Engineer: The target is a cupredoxin domain-containing protein from Skermania sp. ID1734, and the site mixes greasy side chains with polar groups across strands and loops. How does a nanobody cover the former while still giving the latter hydrogen-bond partners?

The target sequence is: MSASHANSGVSAGPEIVISSYTFSQPATVQAGRTLTVVNQDQVAHTVTADSGNAFNVVVGPGQEDTFTAPARPGRYPFHCTYHSRMHGELIVS

The starting nanobody is: EVQLVESGGGLVQAGESLRLSCAASGSTDGILYVGWYRQPPGKQREGVAAIDFNDRLTYAESVKGRFAISKANAKNTVYLQMNSLRPEDTAVYYCKVIDMWNVYWGQGTQVTVSS

Analyst: Every structure and outcome here reflects a computer model's view of the interface, with nothing measured at the bench. Numbering runs sequentially along each chain, without an antibody scheme.

At the start, the binder's CDR1 rests L32 on target Y82 and Y33 on target V58. In CDR2, D52 and R56 meet target N56. CDR3 sets I98, M100 and V103 against the target's G60, V43 and Q63, respectively. This design is the first running best.

Engineer: Imagine changing only W101L, in CDR3. How would predicted affinity compare?

Analyst: It comes out roughly unchanged. Tryptophan and leucine both just graze target Q42, V43 and P61, so the large ring seems to add little. The starting design stays.

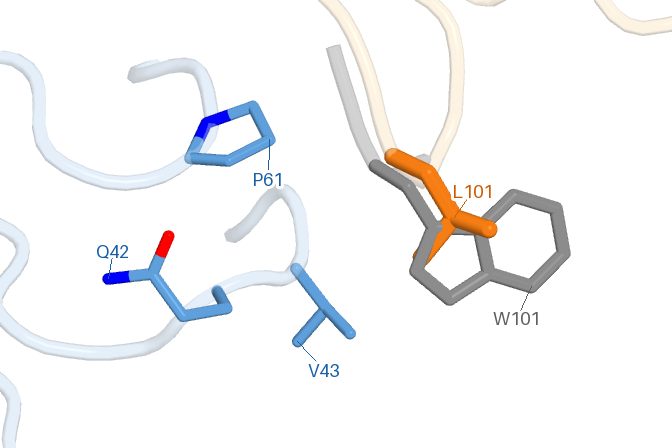
W101L beside target Q42, V43 and P61, with the old side chain gray, the new one orange and target residues blue. These views use one predicted model apiece and draw its polar contacts as dashes; the text goes by what most predictions agree on, which may be fewer bonds.

Engineer: What does R56P, in CDR2, do to the strength of the complex?

Analyst: It is predicted to weaken it sharply, so it is dropped. Arginine lies against target N56, whereas the proline variant has no reliable placement. Proline removes the long side chain and constrains the backbone, and either could matter.

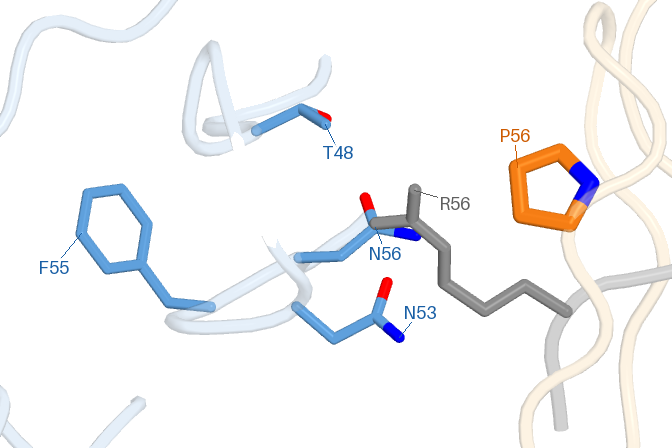
R56P with target T48, N53, F55 and N56.

Engineer: Would a variant with Y33M in CDR1 and V103T in CDR3 be preferred over the running best?

Analyst: Yes, it is expected to bind better, and both mutations carry forward. Methionine keeps tyrosine's contact with target V58. Threonine only skims target G60, P61 and Q63, where valine sat against Q63.

Elsewhere, target D65 gains a hydrogen bond from framework Y37 and a salt bridge from CDR3's K96, while binder F53 reaches target T81. The binder may settle differently, but neither mutation can take the credit alone.

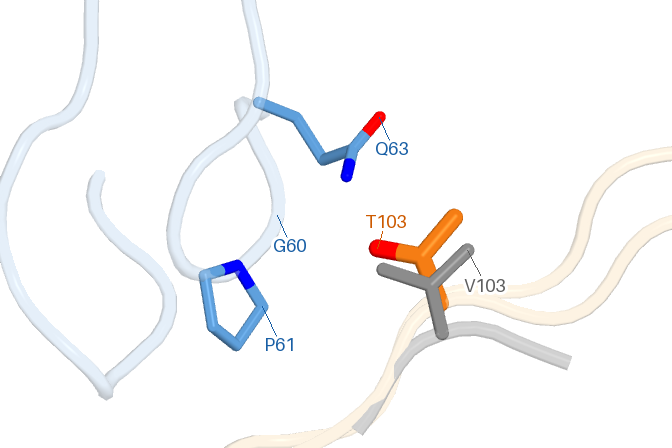
V103T with target G60, P61 and Q63.

Engineer: Is the binder improved by F53S, in CDR2?

Analyst: It appears so in the prediction, and this becomes the running best. Phenylalanine lies on target T81 and Y82, while serine makes no lasting contact. Binder R56, however, gains a hydrogen bond to the backbone of target F55. Perhaps removing the ring lets CDR2 sit more comfortably.

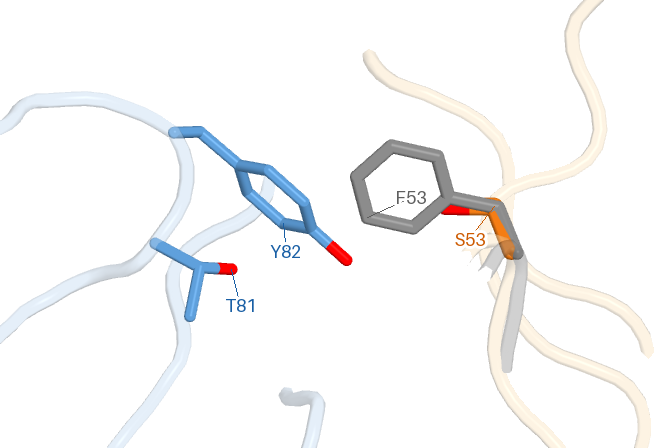
F53S with target T81 and Y82.

Engineer: Is L32H, in CDR1, a help, a hindrance or neither?

Analyst: A major hindrance to predicted binding, so leucine stays. It rests on target Y82, and with histidine the model finds no convincing arrangement. A polar, rigid ring probably substitutes poorly for leucine's hydrocarbon surface.

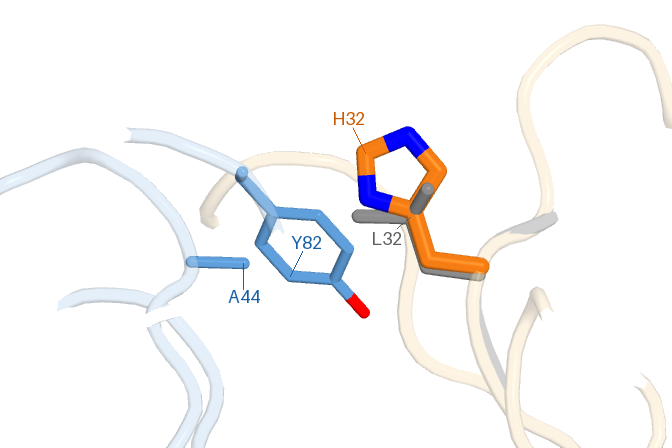
L32H laid onto the earlier pose, with target A44 and Y82.

Engineer: Suppose the only difference is M100V, in CDR3. Where does affinity land?

Analyst: Far lower, by the prediction, so methionine remains. It nestles against target V43, A44 and Y82. Valine keeps V43 and the backbone-to-backbone hydrogen bond with A44, but loses the other packing. That suggests methionine's reach matters, beyond simply being hydrophobic.

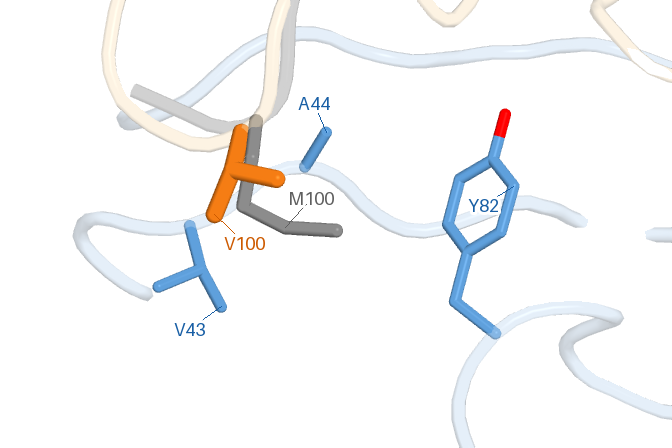
M100V with target V43, A44 and Y82.

Engineer: How does I98H, in CDR3, affect the complex's strength?

Analyst: The modelled complex is much weaker, and the mutation is discarded. Isoleucine covers target V58, V59 and G60, while the histidine variant cannot be placed with confidence. This nonpolar stretch likely suits isoleucine's shape and chemistry better.

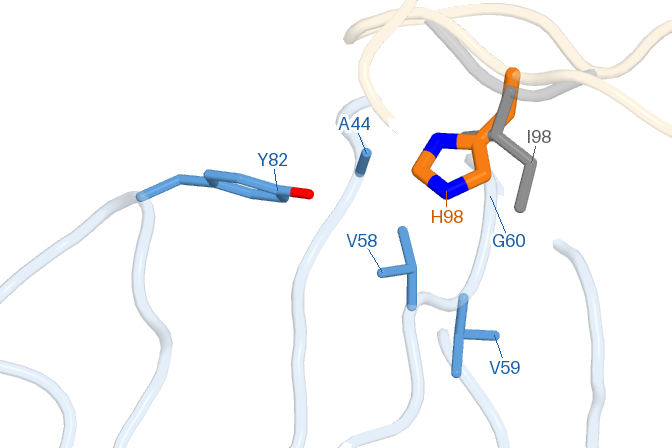
I98H laid onto the earlier pose, with target A44, V58, V59, G60 and Y82.

Engineer: Would G30S in CDR1, together with W101L, be preferred?

Analyst: No, neither design has a predicted edge, so the running best stands. Position 30 makes no steady contact as glycine or serine, and position 101 still brushes target Q42, V43 and P61. Binder R56 loses its hydrogen bond to target F55's backbone, at no evident net cost.

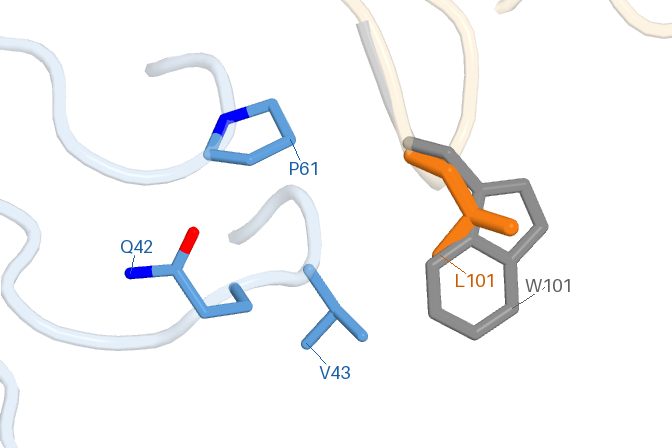
W101L with target Q42, V43 and P61.

Engineer: Does D99E, in CDR3, improve the binder?

Analyst: It appears to: predicted binding is better, and E99 carries forward. Both acids make only glancing contact with target A44 and P61. The charge is unchanged and the side chain one carbon longer, but the contacts don't explain the gain.

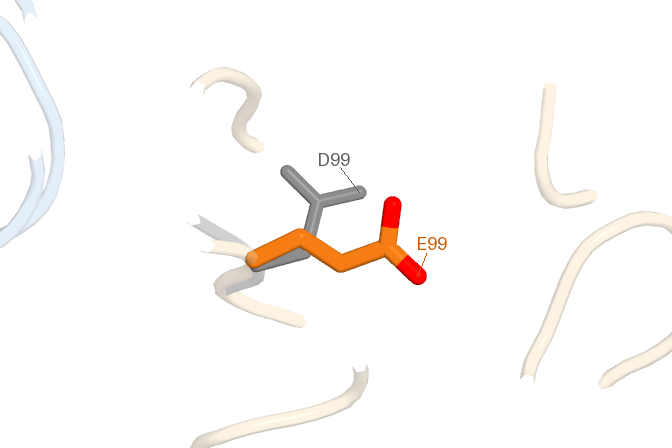
D99E, with no target residue close enough to be drawn.

Engineer: What is your verdict on W101L in this background?

Analyst: Neither help nor hindrance in the prediction, so tryptophan stays. It now leans on target V43, whereas leucine merely grazes Q42, V43 and P61. Even this closer contact seems dispensable.

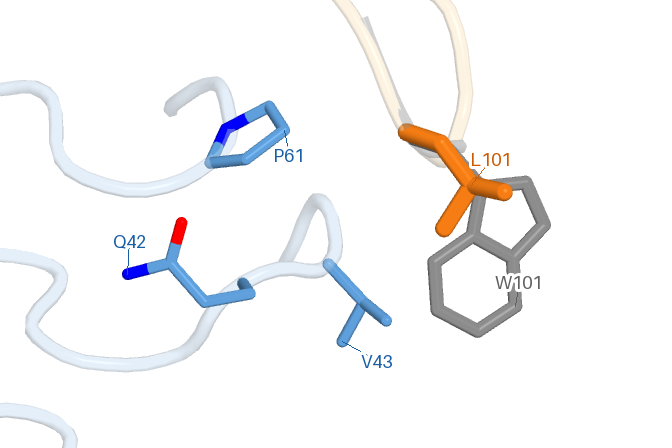
W101L in the E99 background, with target Q42, V43 and P61.

Engineer: Picture L32R in CDR1 with K96S in CDR3. How would affinity compare?

Analyst: Computed affinity is far lower, and neither is kept. The variant has no dependable bound arrangement. It puts a charge where leucine meets target Y82 and removes the lysine that pairs with target D65. Both are plausible costs, and they cannot be separated here.

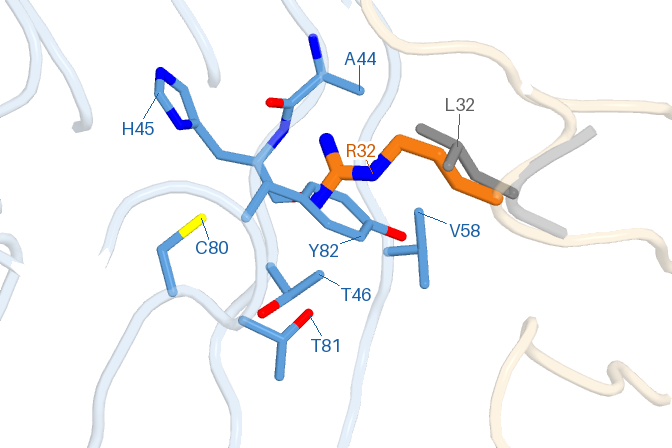
L32R laid onto the earlier pose, with target A44, H45, T46, V58, C80, T81 and Y82.

Engineer: What do E99D and T103A, both in CDR3, do to the complex?

Analyst: They are predicted to weaken it greatly, so both are dropped. Position 99 still skims target A44 and P61. Alanine sits against target Q63, which threonine only brushes, but binder K96 loses its salt bridge to target D65. Reversing D99E probably contributes, and alanine may also shift the loop.

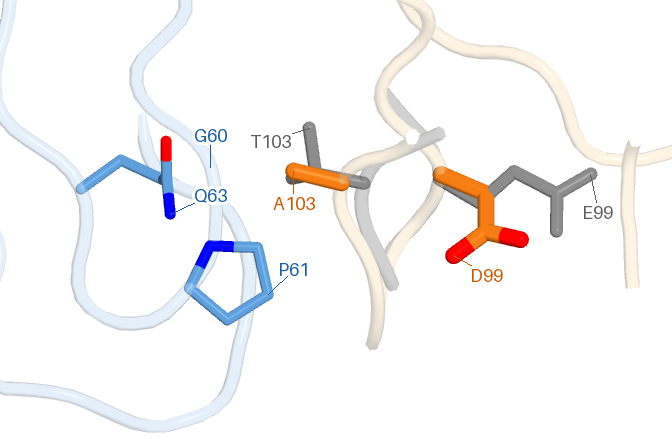
T103A and E99D with target G60, P61 and Q63.

Engineer: Would R56T in CDR2 plus N102D in CDR3 be preferred?

Analyst: No, the running best is expected to bind far better and stays. Its arginine hydrogen-bonds to target N53 and the backbone of G52, and lies along N53 and N56. Its N102 just touches target P61. The variant yields no trustworthy pose. Threonine likely lacks arginine's reach, though the new negative charge could also be responsible.

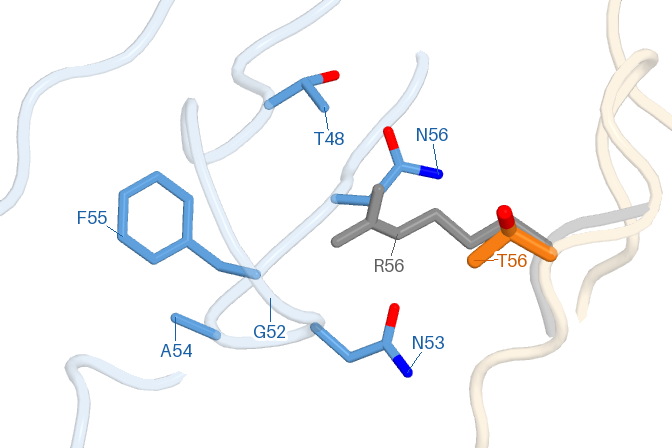
R56T laid onto the earlier pose, with target T48, G52, N53, A54, F55 and N56.

Engineer: Is the binder improved by M100R with W101A, in CDR3?

Analyst: It appears not: predicted binding worsens steeply, and both are set aside. Methionine's fit against target V43, A44 and Y82 and tryptophan's contact with V43 give way to an uncertain placement. Charge on that nonpolar patch is a reasonable suspect, but tolerance of leucine at 101 doesn't establish tolerance of alanine.

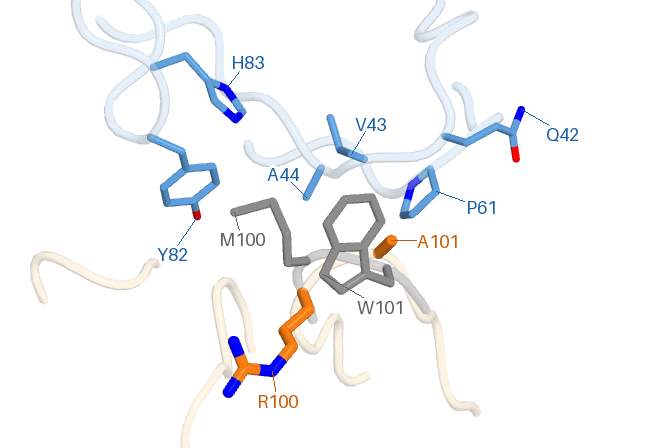
M100R and W101A laid onto the earlier pose, with target Q42, V43, A44, P61, Y82 and H83.

Engineer: Do L32Y in CDR1 and I98L in CDR3 help, hinder or do neither?

Analyst: They hinder modelled binding severely, and neither carries forward. The original residues cover target Y82 and V58 through G60, while the variant finds no credible fit. Tyrosine adds bulk and leucine moves a branch point, so shape may be the problem at either position or both.

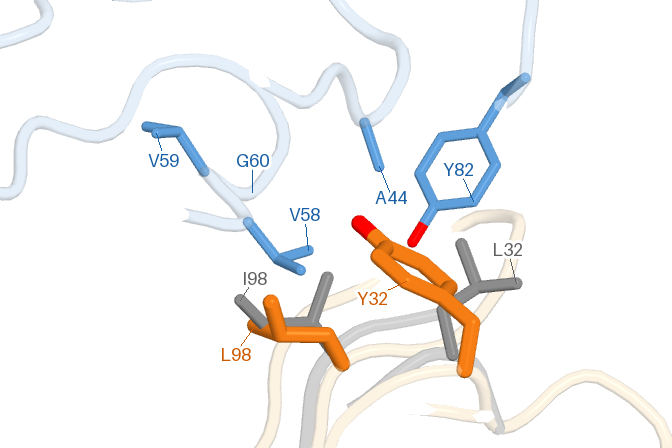
L32Y and I98L laid onto the earlier pose, with target A44, V58, V59, G60 and Y82.

Engineer: Imagine N102V alone, in CDR3. What happens to affinity?

Analyst: It is predicted to fall a long way, so asparagine stays. It scarcely meets target P61, yet the valine variant has no reliable pose. Contacts don't explain this. Asparagine may support a loop conformation that valine disfavors.

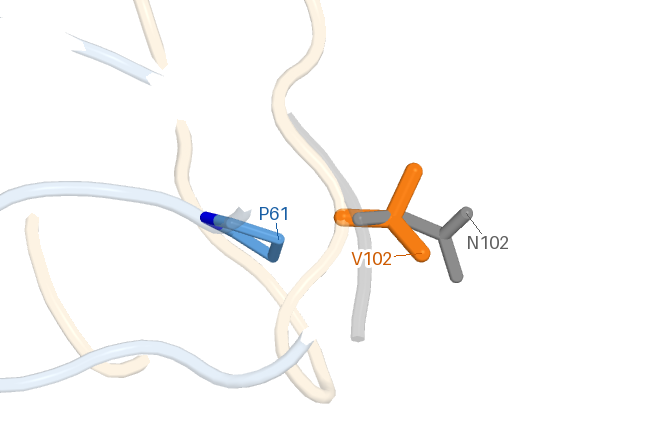
N102V laid onto the earlier pose, with target P61.

Engineer: What does T58N, in CDR2, do to the strength of the complex?

Analyst: It weakens it substantially in the prediction and is not kept. Threonine presses against target N56, while asparagine hydrogen-bonds to that residue's backbone. The salt bridge from binder K96 to target D65 also disappears. The new bond apparently fails to repay those losses.

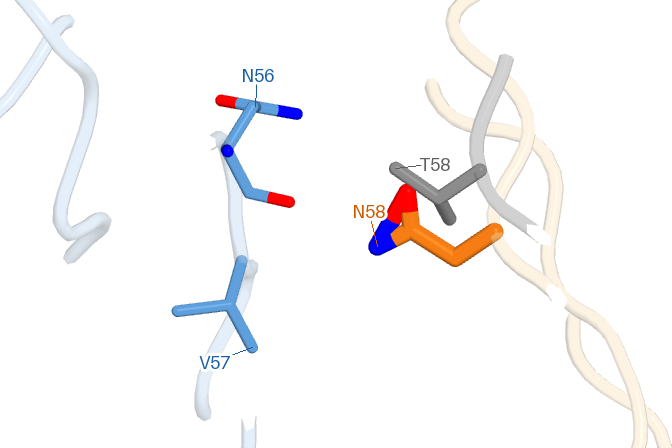
T58N with target N56 and V57.

Engineer: Which design is best overall?

Analyst: The one carrying Y33M, F53S, D99E and V103T. It is predicted to bind far better than the start, with a confidently modelled interface.

Its sequence is: EVQLVESGGGLVQAGESLRLSCAASGSTDGILMVGWYRQPPGKQREGVAAIDSNDRLTYAESVKGRFAISKANAKNTVYLQMNSLRPEDTAVYYCKVIEMWNTYWGQGTQVTVSS

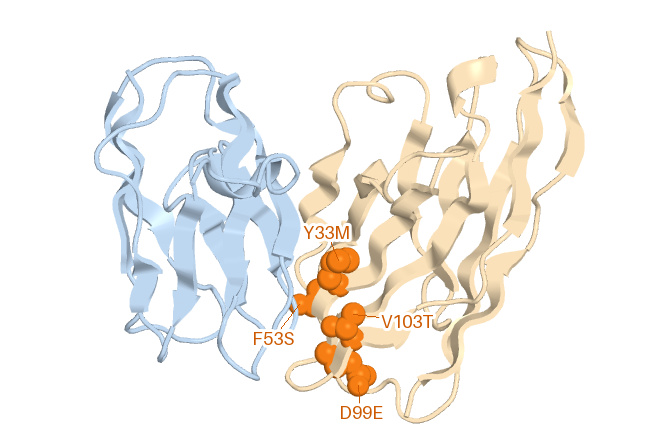
The whole final complex, with the target pale blue, the binder pale orange and side chains that differ from the start as orange spheres.

Engineer: So what does this target want from a binder?

Analyst: The predictions favor well-fitted nonpolar side chains: binder L32 on target Y82, M33 on V58, I98 along V58 through G60, and M100 reaching V43, A44 and Y82 while its backbone bonds to A44.

They also favor polar partners around that patch. Binder Y37 and K96 engage target D65, the long R56 reaches target G52 and N53, and D52 and T58 meet target N56, though several of these are never changed alone. Serine is preferred to phenylalanine at binder position 53, and E99 and N102 matter despite scant contact. Position 101 accepts tryptophan or leucine.

The predictions argue against histidine at 32 or 98, valine at 100 or 102, proline at 56 and asparagine at 58. Charge at 32 or 100 also looks risky, though that evidence comes only from paired mutations.